The antibody Fv in this run covered a patch of strands and adjoining loops, rich in lysine and arginine, on the small ribosomal subunit protein uS12m from Ditrysia. All structures and binding effects described here were computed, so however reasonable they look, none is a measurement.

Target: MASLAQMHRTGPHIKKRKSRNPLNGNPFAKGVVLKTVIKKPKKPNSANRKCVLVRLSNGKEMVAYIPGIGHNLQEHNVVLVRVGRLKDCPGVKLKCVRGKHDLSHVIKQKA

Starting Fv: VH: QVQLQESGPGLVAPSQSLSITCTVSGFSLTSYAVNWVRQPPGKGLEWLGMIYDDGEKRYNSALKSRLSISKDNSKSQVFLKMNSLHTDDTARYYCARMTMKGFDYWGQGTTLTVSS VL: DIVLTQSPASLSASVGETVTITCRASGNIRGNLAWYQQKQGKSPQLLVYSASKLADGVPSRFSGSGSGTQYSLKINSLQPEDFGSYYCQHLFNSQYTFGGGTKLEIK

The predicted pose of the binder on its target:
Amino acid sequence: MASLAQMHRTGPHIKKRKSRNPLNGNPFAKGVVLKTVIKKPKKPNSANRKCVLVRLSNGKEMVAYIPGIGHNLQEHNVVLVRVGRLKDCPGVKLKCVRGKHDLSHVIKQKA
Amino acid sequence: QVQLQESGPGLVAPSQSLSITCTVSGFSLTSYAVNWVRQPPGKGLEWLGMIYDDGEKRYNSALKSRLSISKDNSKSQVFLKMNSLHTDDTARYYCARMTMKGFDYWGQGTTLTVSS
Amino acid sequence: DIVLTQSPASLSASVGETVTITCRASGNIRGNLAWYQQKQGKSPQLLVYSASKLADGVPSRFSGSGSGTQYSLKINSLQPEDFGSYYCQHLFNSQYTFGGGTKLEIK
Repeated sequence: MASLAQMHRTGPHIKKRKSRNPLNGNPFAKGVVLKTVIKKPKKPNSANRKCVLVRLSNGKEMVAYIPGIGHNLQEHNVVLVRVGRLKDCPGVKLKCVRGKHDLSHVIKQKA
Repeated sequence: QVQLQESGPGLVAPSQSLSITCTVSGFSLTSYAVNWVRQPPGKGLEWLGMIYDDGEKRYNSALKSRLSISKDNSKSQVFLKMNSLHTDDTARYYCARMTMKGFDYWGQGTTLTVSS
Repeated sequence: DIVLTQSPASLSASVGETVTITCRASGNIRGNLAWYQQKQGKSPQLLVYSASKLADGVPSRFSGSGSGTQYSLKINSLQPEDFGSYYCQHLFNSQYTFGGGTKLEIK
């Protein structure tokens, strides 16, 4: 009789892995800004990164980076996000898309 | 057109189990979370739980031991199961799509009566 | 878990009046509050999200306000079609509980 131990080792070994894609394969998601966040990169003397915590249309809350200089995002503004990991900032896996919803194109600082 | 439609057994005896199906169209279950909400006759809304686009789930903590939510993405169906029914579980059961704004689309609901 | 307390539980008002419904949260929800209208025999409909933003197609006589733990829904110039029940909901910490509701009756 084949041993139960052998069946145990070979039969039900199924690796269950969650998708690493924070948008579950979607290229974009809409989100509402819950708060603005400043992320400090690992590299010393590097500029801080302006981010937002967003609630996405899929219901999850995630941090998204705001690319470029300047923004006027506030709580409850709506943004479009895409997958885009910041290597220097752990836990930041999304980027906001400029020119969509409440995030304008890059805003030049006035004199 | 975004639509959600609930279907269920209508009448169930106490101590038995409920199974309700939410059939969706006009959006993909791989892009949106779906929530379950119930409303006893003459009473308010009670959130039951949700299933995320990736299959992760959350339940109302008071009901968690009796609830199970699952889905079949290819059939565009979300399932609510509830065990050990009581007469207090008599209600209209809704499914609703979540967006970052809130629950923007609701089904018409299906009535469950739990009666001896 | 955050509890929402709506008041009043019911109220009556005449067409043309302004009414205000309140929702108090047991903890700070940072404006993550929605309002729903439910007409008799119908499904709820989203009116307001993020405390103060109107959902698409909602008349401007509706307005939401508040922050922290205190929130309000105001209906200016009440119309006959505004009869029904109103619910607040928080969308905070993945527990999406509702307030107890307010039944609005038109005199």

Numbering runs sequentially along each chain. Binder residues are marked heavy or light, and the parent is the best design up to that point.

## Heavy M98W

In CDR-H3, heavy M98 packed against target G59. Replacing it with tryptophan was predicted to impair binding severely. No reliable pose emerged, perhaps because these surroundings could not accommodate a rigid ring in place of a flexible chain.

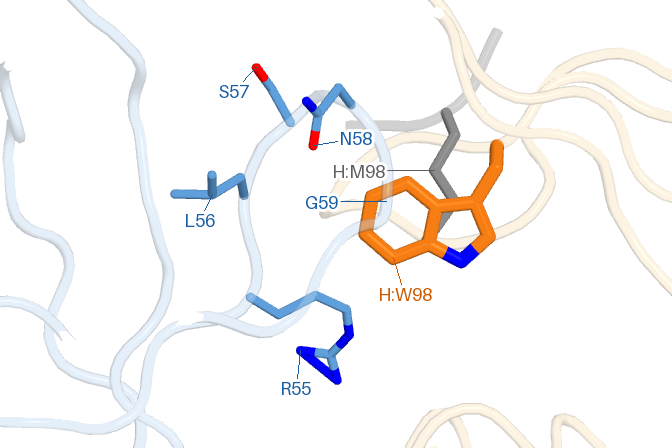
Heavy M98W near target R55 to G59, with the old side chain gray, the new one orange and target residues blue. These views use one predicted model apiece and draw its polar contacts as dashes; the discussion ignores those that don't recur across predictions.

## Light L91R

Light L91 in CDR-L3 lay against target R55 and hydrogen-bonded to it through the backbone. With arginine there, predicted binding was weaker and the pose uncertain. Repulsion between neighboring arginines is a likely reason.

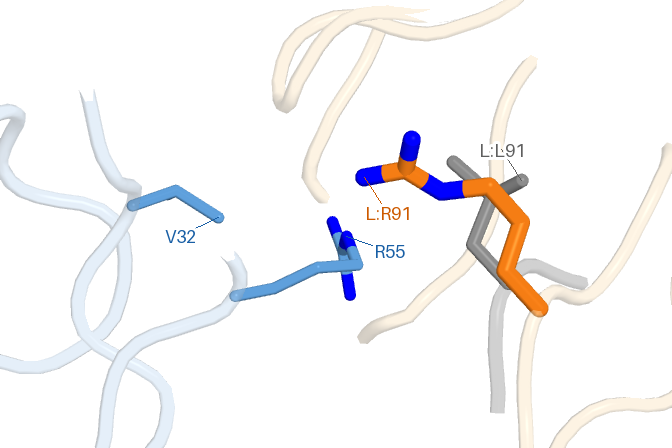
Light L91R, overlaid on the parent's pose, beside target V32 and R55.

## Heavy A33S and Y52F

Heavy A33 in CDR-H1 grazed target S57 and N58, while heavy Y52 in CDR-H2 rested on target G59 and K60. The variant was far inferior by the score and had no dependable pose. One substitution added a hydroxyl and the other removed one, but their effects could not be separated.

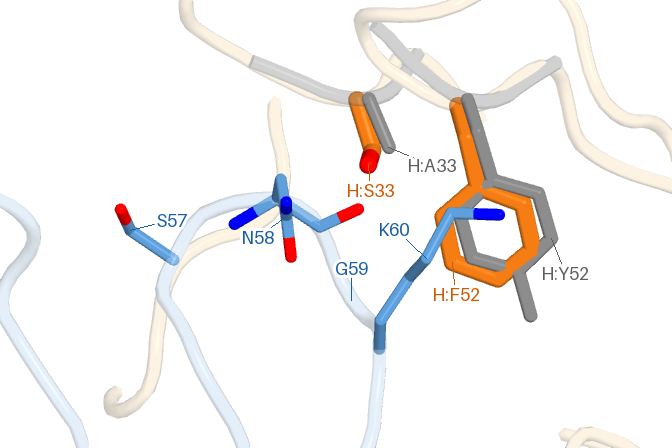
Heavy A33S and Y52F, overlaid on the parent's pose, near target S57 to K60.

## Heavy S31G and D53E

Heavy S31 hydrogen-bonded to target N26. Heavy D53 bonded to target N58 and, through its backbone, to target N24. Predicted binding became much weaker, and the Fv could not be placed confidently. Losing the serine hydroxyl or lengthening the acid could each have disturbed these closely spaced bonds.

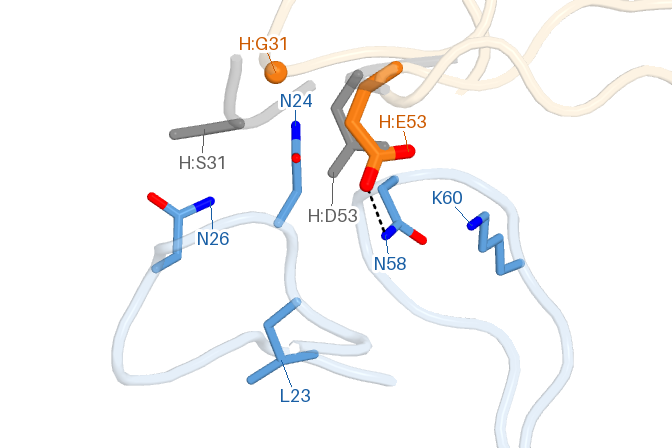
Heavy S31G and D53E near target N24, N26 and N58.

## Light R30L

Light R30 in CDR-L1 formed a salt bridge with target E75 and a backbone hydrogen bond to target H76. Leucine was predicted to impair binding greatly, leaving no trustworthy pose. It probably cost an important charge pair at an acidic spot on this mostly basic surface.

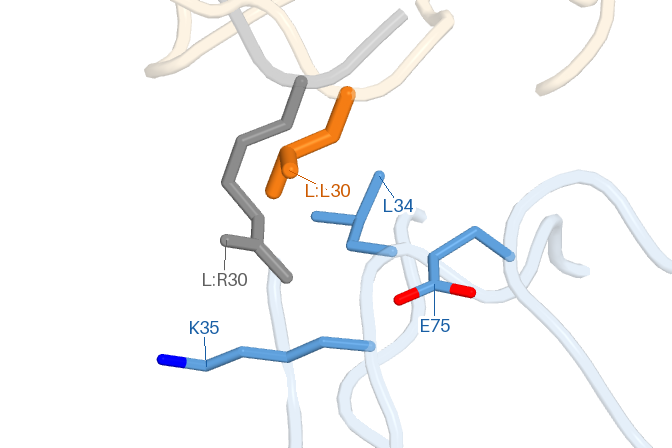
Light R30L near target L34, K35 and E75.

## Light Y96R

Light Y96 in CDR-L3 only brushed target G59. The arginine variant was superior by the score and became the parent. Light R96 hydrogen-bonded to the backbone of target G59, presumably because its long side chain could reach the carbonyl. That may have outweighed the lost packing of heavy Y32 on target S57 and heavy M100 on target V78.

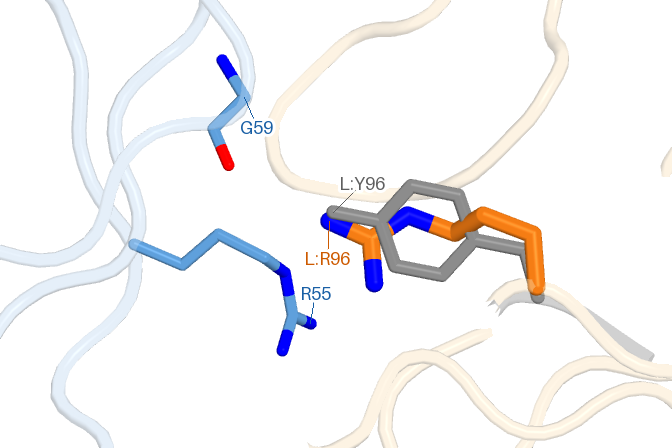
Light Y96R near target R55 and G59.

## Heavy Y32R and E56K

Heavy Y32 now made only glancing contact with target S57 and N58, while heavy E56 formed salt bridges with target K18 and K60. Together the substitutions gave much weaker predicted binding and no settled pose. Reversing a charge beside two lysines is the obvious suspect, though the added arginine may have contributed.

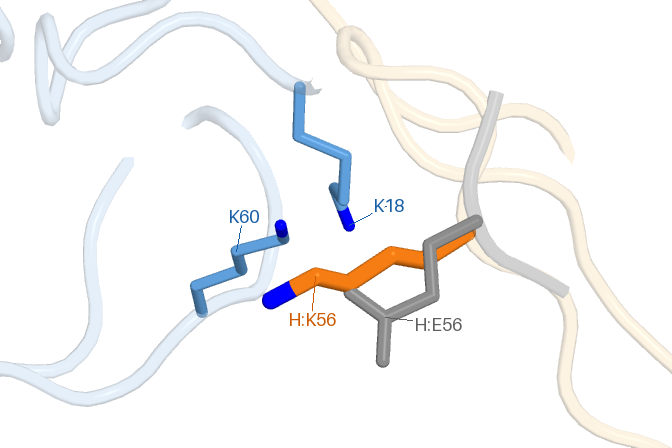
Heavy E56K, overlaid on the parent's pose, beside target K18 and K60.

## Light R30Y and N32D

Light R30 paired with target E75, and light N32 hydrogen-bonded to target R55. This variant was inferior by the score. Light D32 gained a salt bridge with target R55 and packed on target L34, but light Y30 hardly reached the target.

Elsewhere, light S94 gained a hydrogen bond to target E61, while heavy T30 lost one to target N26 and light S50 lost one to target H76. The new charge pair apparently did not repay the combined losses.

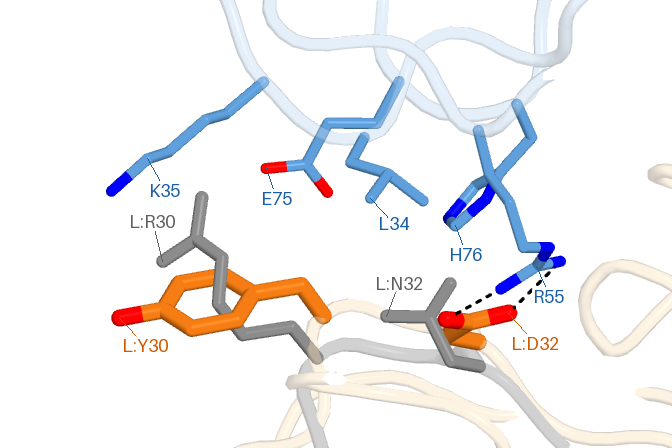
Light R30Y and N32D near target L34, R55, E75 and H76.

## Heavy M98W with light R96 present

Heavy M98 still packed on target G59 when tryptophan was tried in the current parent. Predicted binding was far weaker, with no reliable pose. The arginine at light 96 evidently did not suffice to make the larger ring acceptable.

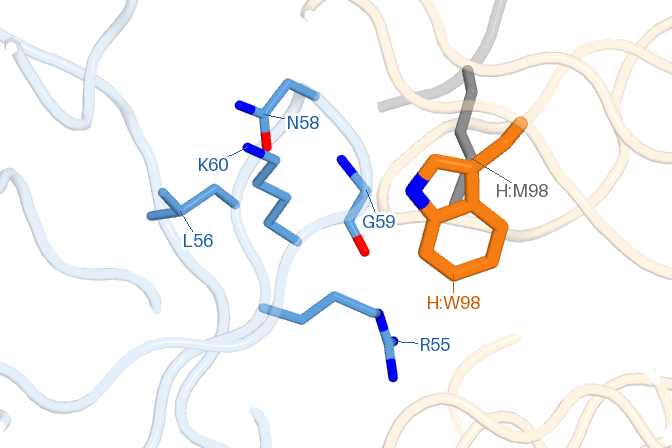
Heavy M98W near target R55, L56 and N58 to K60.

## Heavy D53N and light R96L

Heavy D53 bonded to target N24 and N58, and light R96 to the backbone of target G59. The pair was predicted to impair binding sharply, and the pose was unresolved. Leucine cannot make the arginine's hydrogen bond, and asparagine lacks the aspartate's charge, so either could have been responsible.

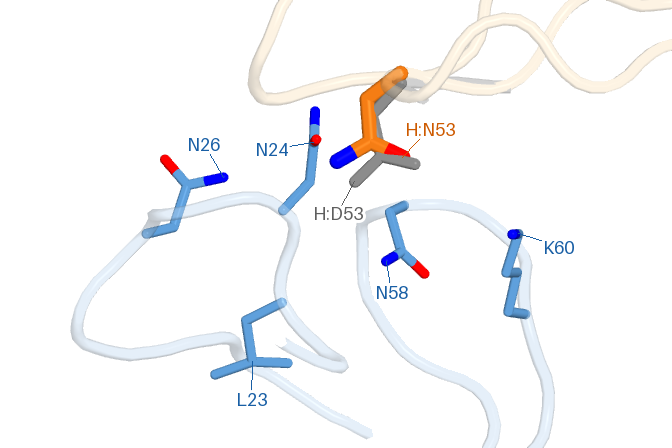
Heavy D53N, overlaid on the parent's pose, near target N24, N26, N58 and K60.

## Heavy K57T and T99N

Heavy K57 in CDR-H2 had no lasting target contact, and heavy T99 in CDR-H3 skimmed target L56 and S57. Predicted binding was stronger, so both substitutions were carried forward. The contacts were essentially unchanged and do not explain the gain. Less positive charge near a basic target, or altered loop shape, might have helped.

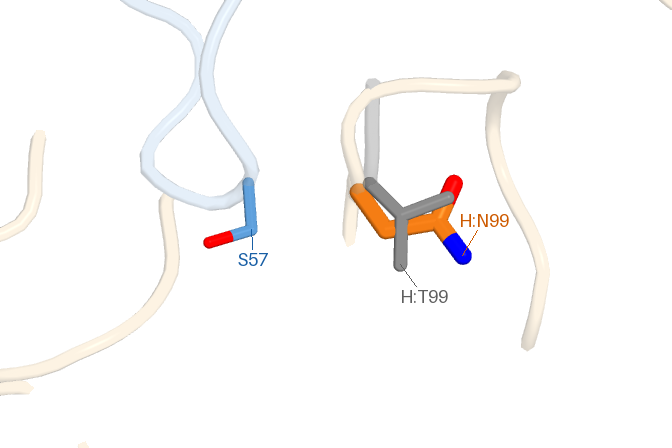
Heavy T99N beside target S57.

## Heavy M98I

Isoleucine next replaced heavy M98, which lay against target G59. The result was far inferior by the score. Heavy I98 made only faint contact with target S57 and G59, and heavy M100 lost its packing on target L56. A short, branched side chain probably lacked the reach this position needed.

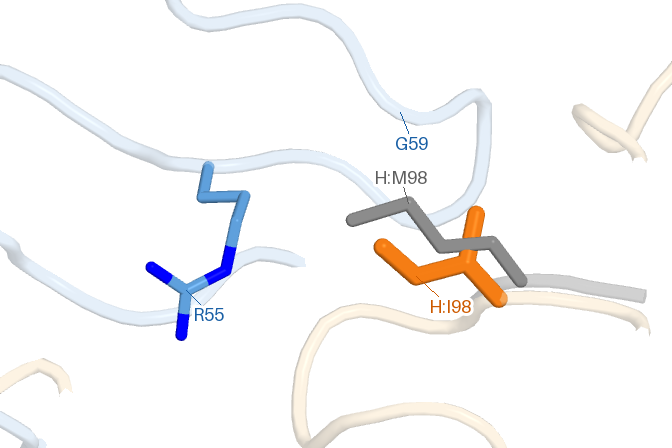
Heavy M98I near target R55 and G59.

## Heavy M100S and light L91P

Heavy M100 packed across target K30, G31, V32 and L56, and light L91 against target R55. Both made backbone hydrogen bonds to that arginine. Predicted binding was much weaker, without a credible pose. Serine would give up broad nonpolar contact and proline could distort CDR-L3, but neither was tested alone.

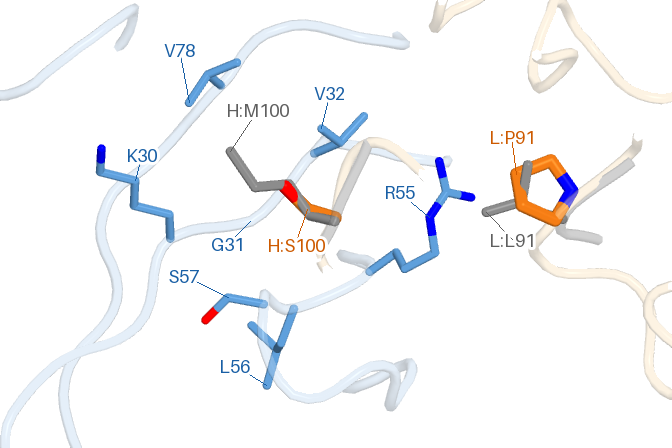
Heavy M100S and light L91P, overlaid on the parent's pose, near target K30 to V32, R55 to S57 and V78.

## Heavy M98W and light F92L

Heavy M98 packed on target G59, whereas light F92 in CDR-L3 had no persistent target contact. The combination was predicted to improve binding and became the parent.

Heavy W98 packed on target R55 and S57 and hydrogen-bonded to the backbone of target L56. Heavy Y32 and M100 gained packing on target S57, and heavy A33 bonded to it backbone to backbone. Meanwhile, light L91 and R96 lost their hydrogen bonds to target R55 and G59.

Tryptophan had fared badly twice, so its fit seems to have depended on context. Light F92L, the inherited heavy K57T and T99N, or some combination may have let the loops settle around it.

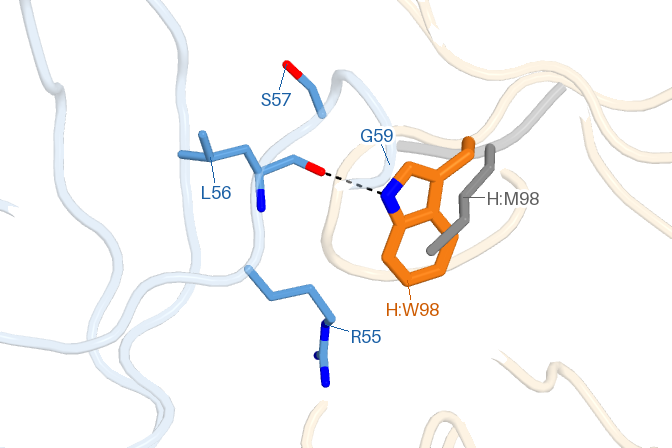
Heavy M98W near target R55, L56, S57 and G59.

## Light L91D

Light L91, still packed against target R55, was changed to aspartate. Predicted binding was weaker, although light D91 kept the packing and added a salt bridge with target R55. Stripping water from the acid may have cost more than the pairing returned.

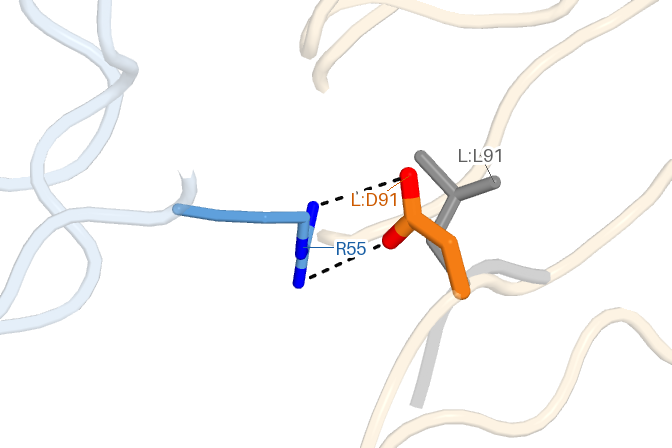
Light L91D beside target R55.

## The resulting design

The best design carried heavy K57T, M98W and T99N with light F92L and Y96R. It was far superior to the start by the score, and its modelled interface was confident.

Final Fv: VH: QVQLQESGPGLVAPSQSLSITCTVSGFSLTSYAVNWVRQPPGKGLEWLGMIYDDGETRYNSALKSRLSISKDNSKSQVFLKMNSLHTDDTARYYCARWNMKGFDYWGQGTTLTVSS VL: DIVLTQSPASLSASVGETVTITCRASGNIRGNLAWYQQKQGKSPQLLVYSASKLADGVPSRFSGSGSGTQYSLKINSLQPEDFGSYYCQHLLNSQRTFGGGTKLEIK

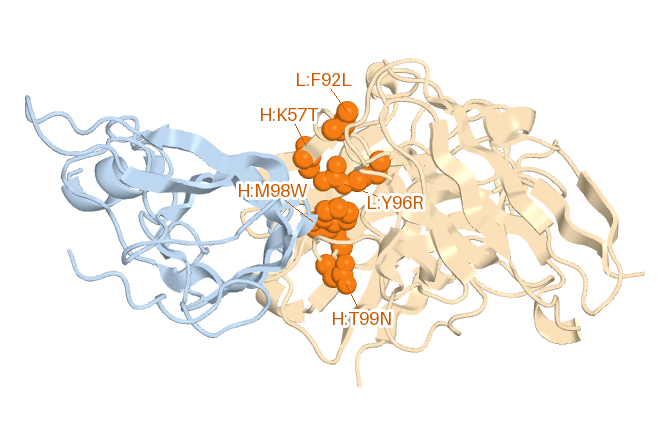
The final complex, with the target pale blue, the binder pale orange and side chains that differ from the start as orange spheres.

## What the predictions favored

The interface centered on target R55 to K60. The predictions favored tryptophan at heavy 98, though only alongside the other retained substitutions, and kept a long nonpolar methionine at heavy 100 across target K30 to V32. Against target R55, leucine at light 91 outperformed either charge. Arginine was preferred to tyrosine at light 96, although its hydrogen bond did not survive into the final model.

Around that center, the favored designs kept heavy D54 and E56 as acids facing the target lysines, heavy Y52 on target G59 and K60, and light R30 paired with target E75. Heavy T30, S31 and D53 supplied short polar contacts to the target asparagines, while light S50 and K53 held target H76. Several of these positions were changed only in pairs or never, so their individual requirements remain uncertain.

The predictions argued against a short branched residue at heavy 98, an uncharged one at light 30, and extra positive charge facing the target's basic residues. A new salt bridge was not enough to make a variant better.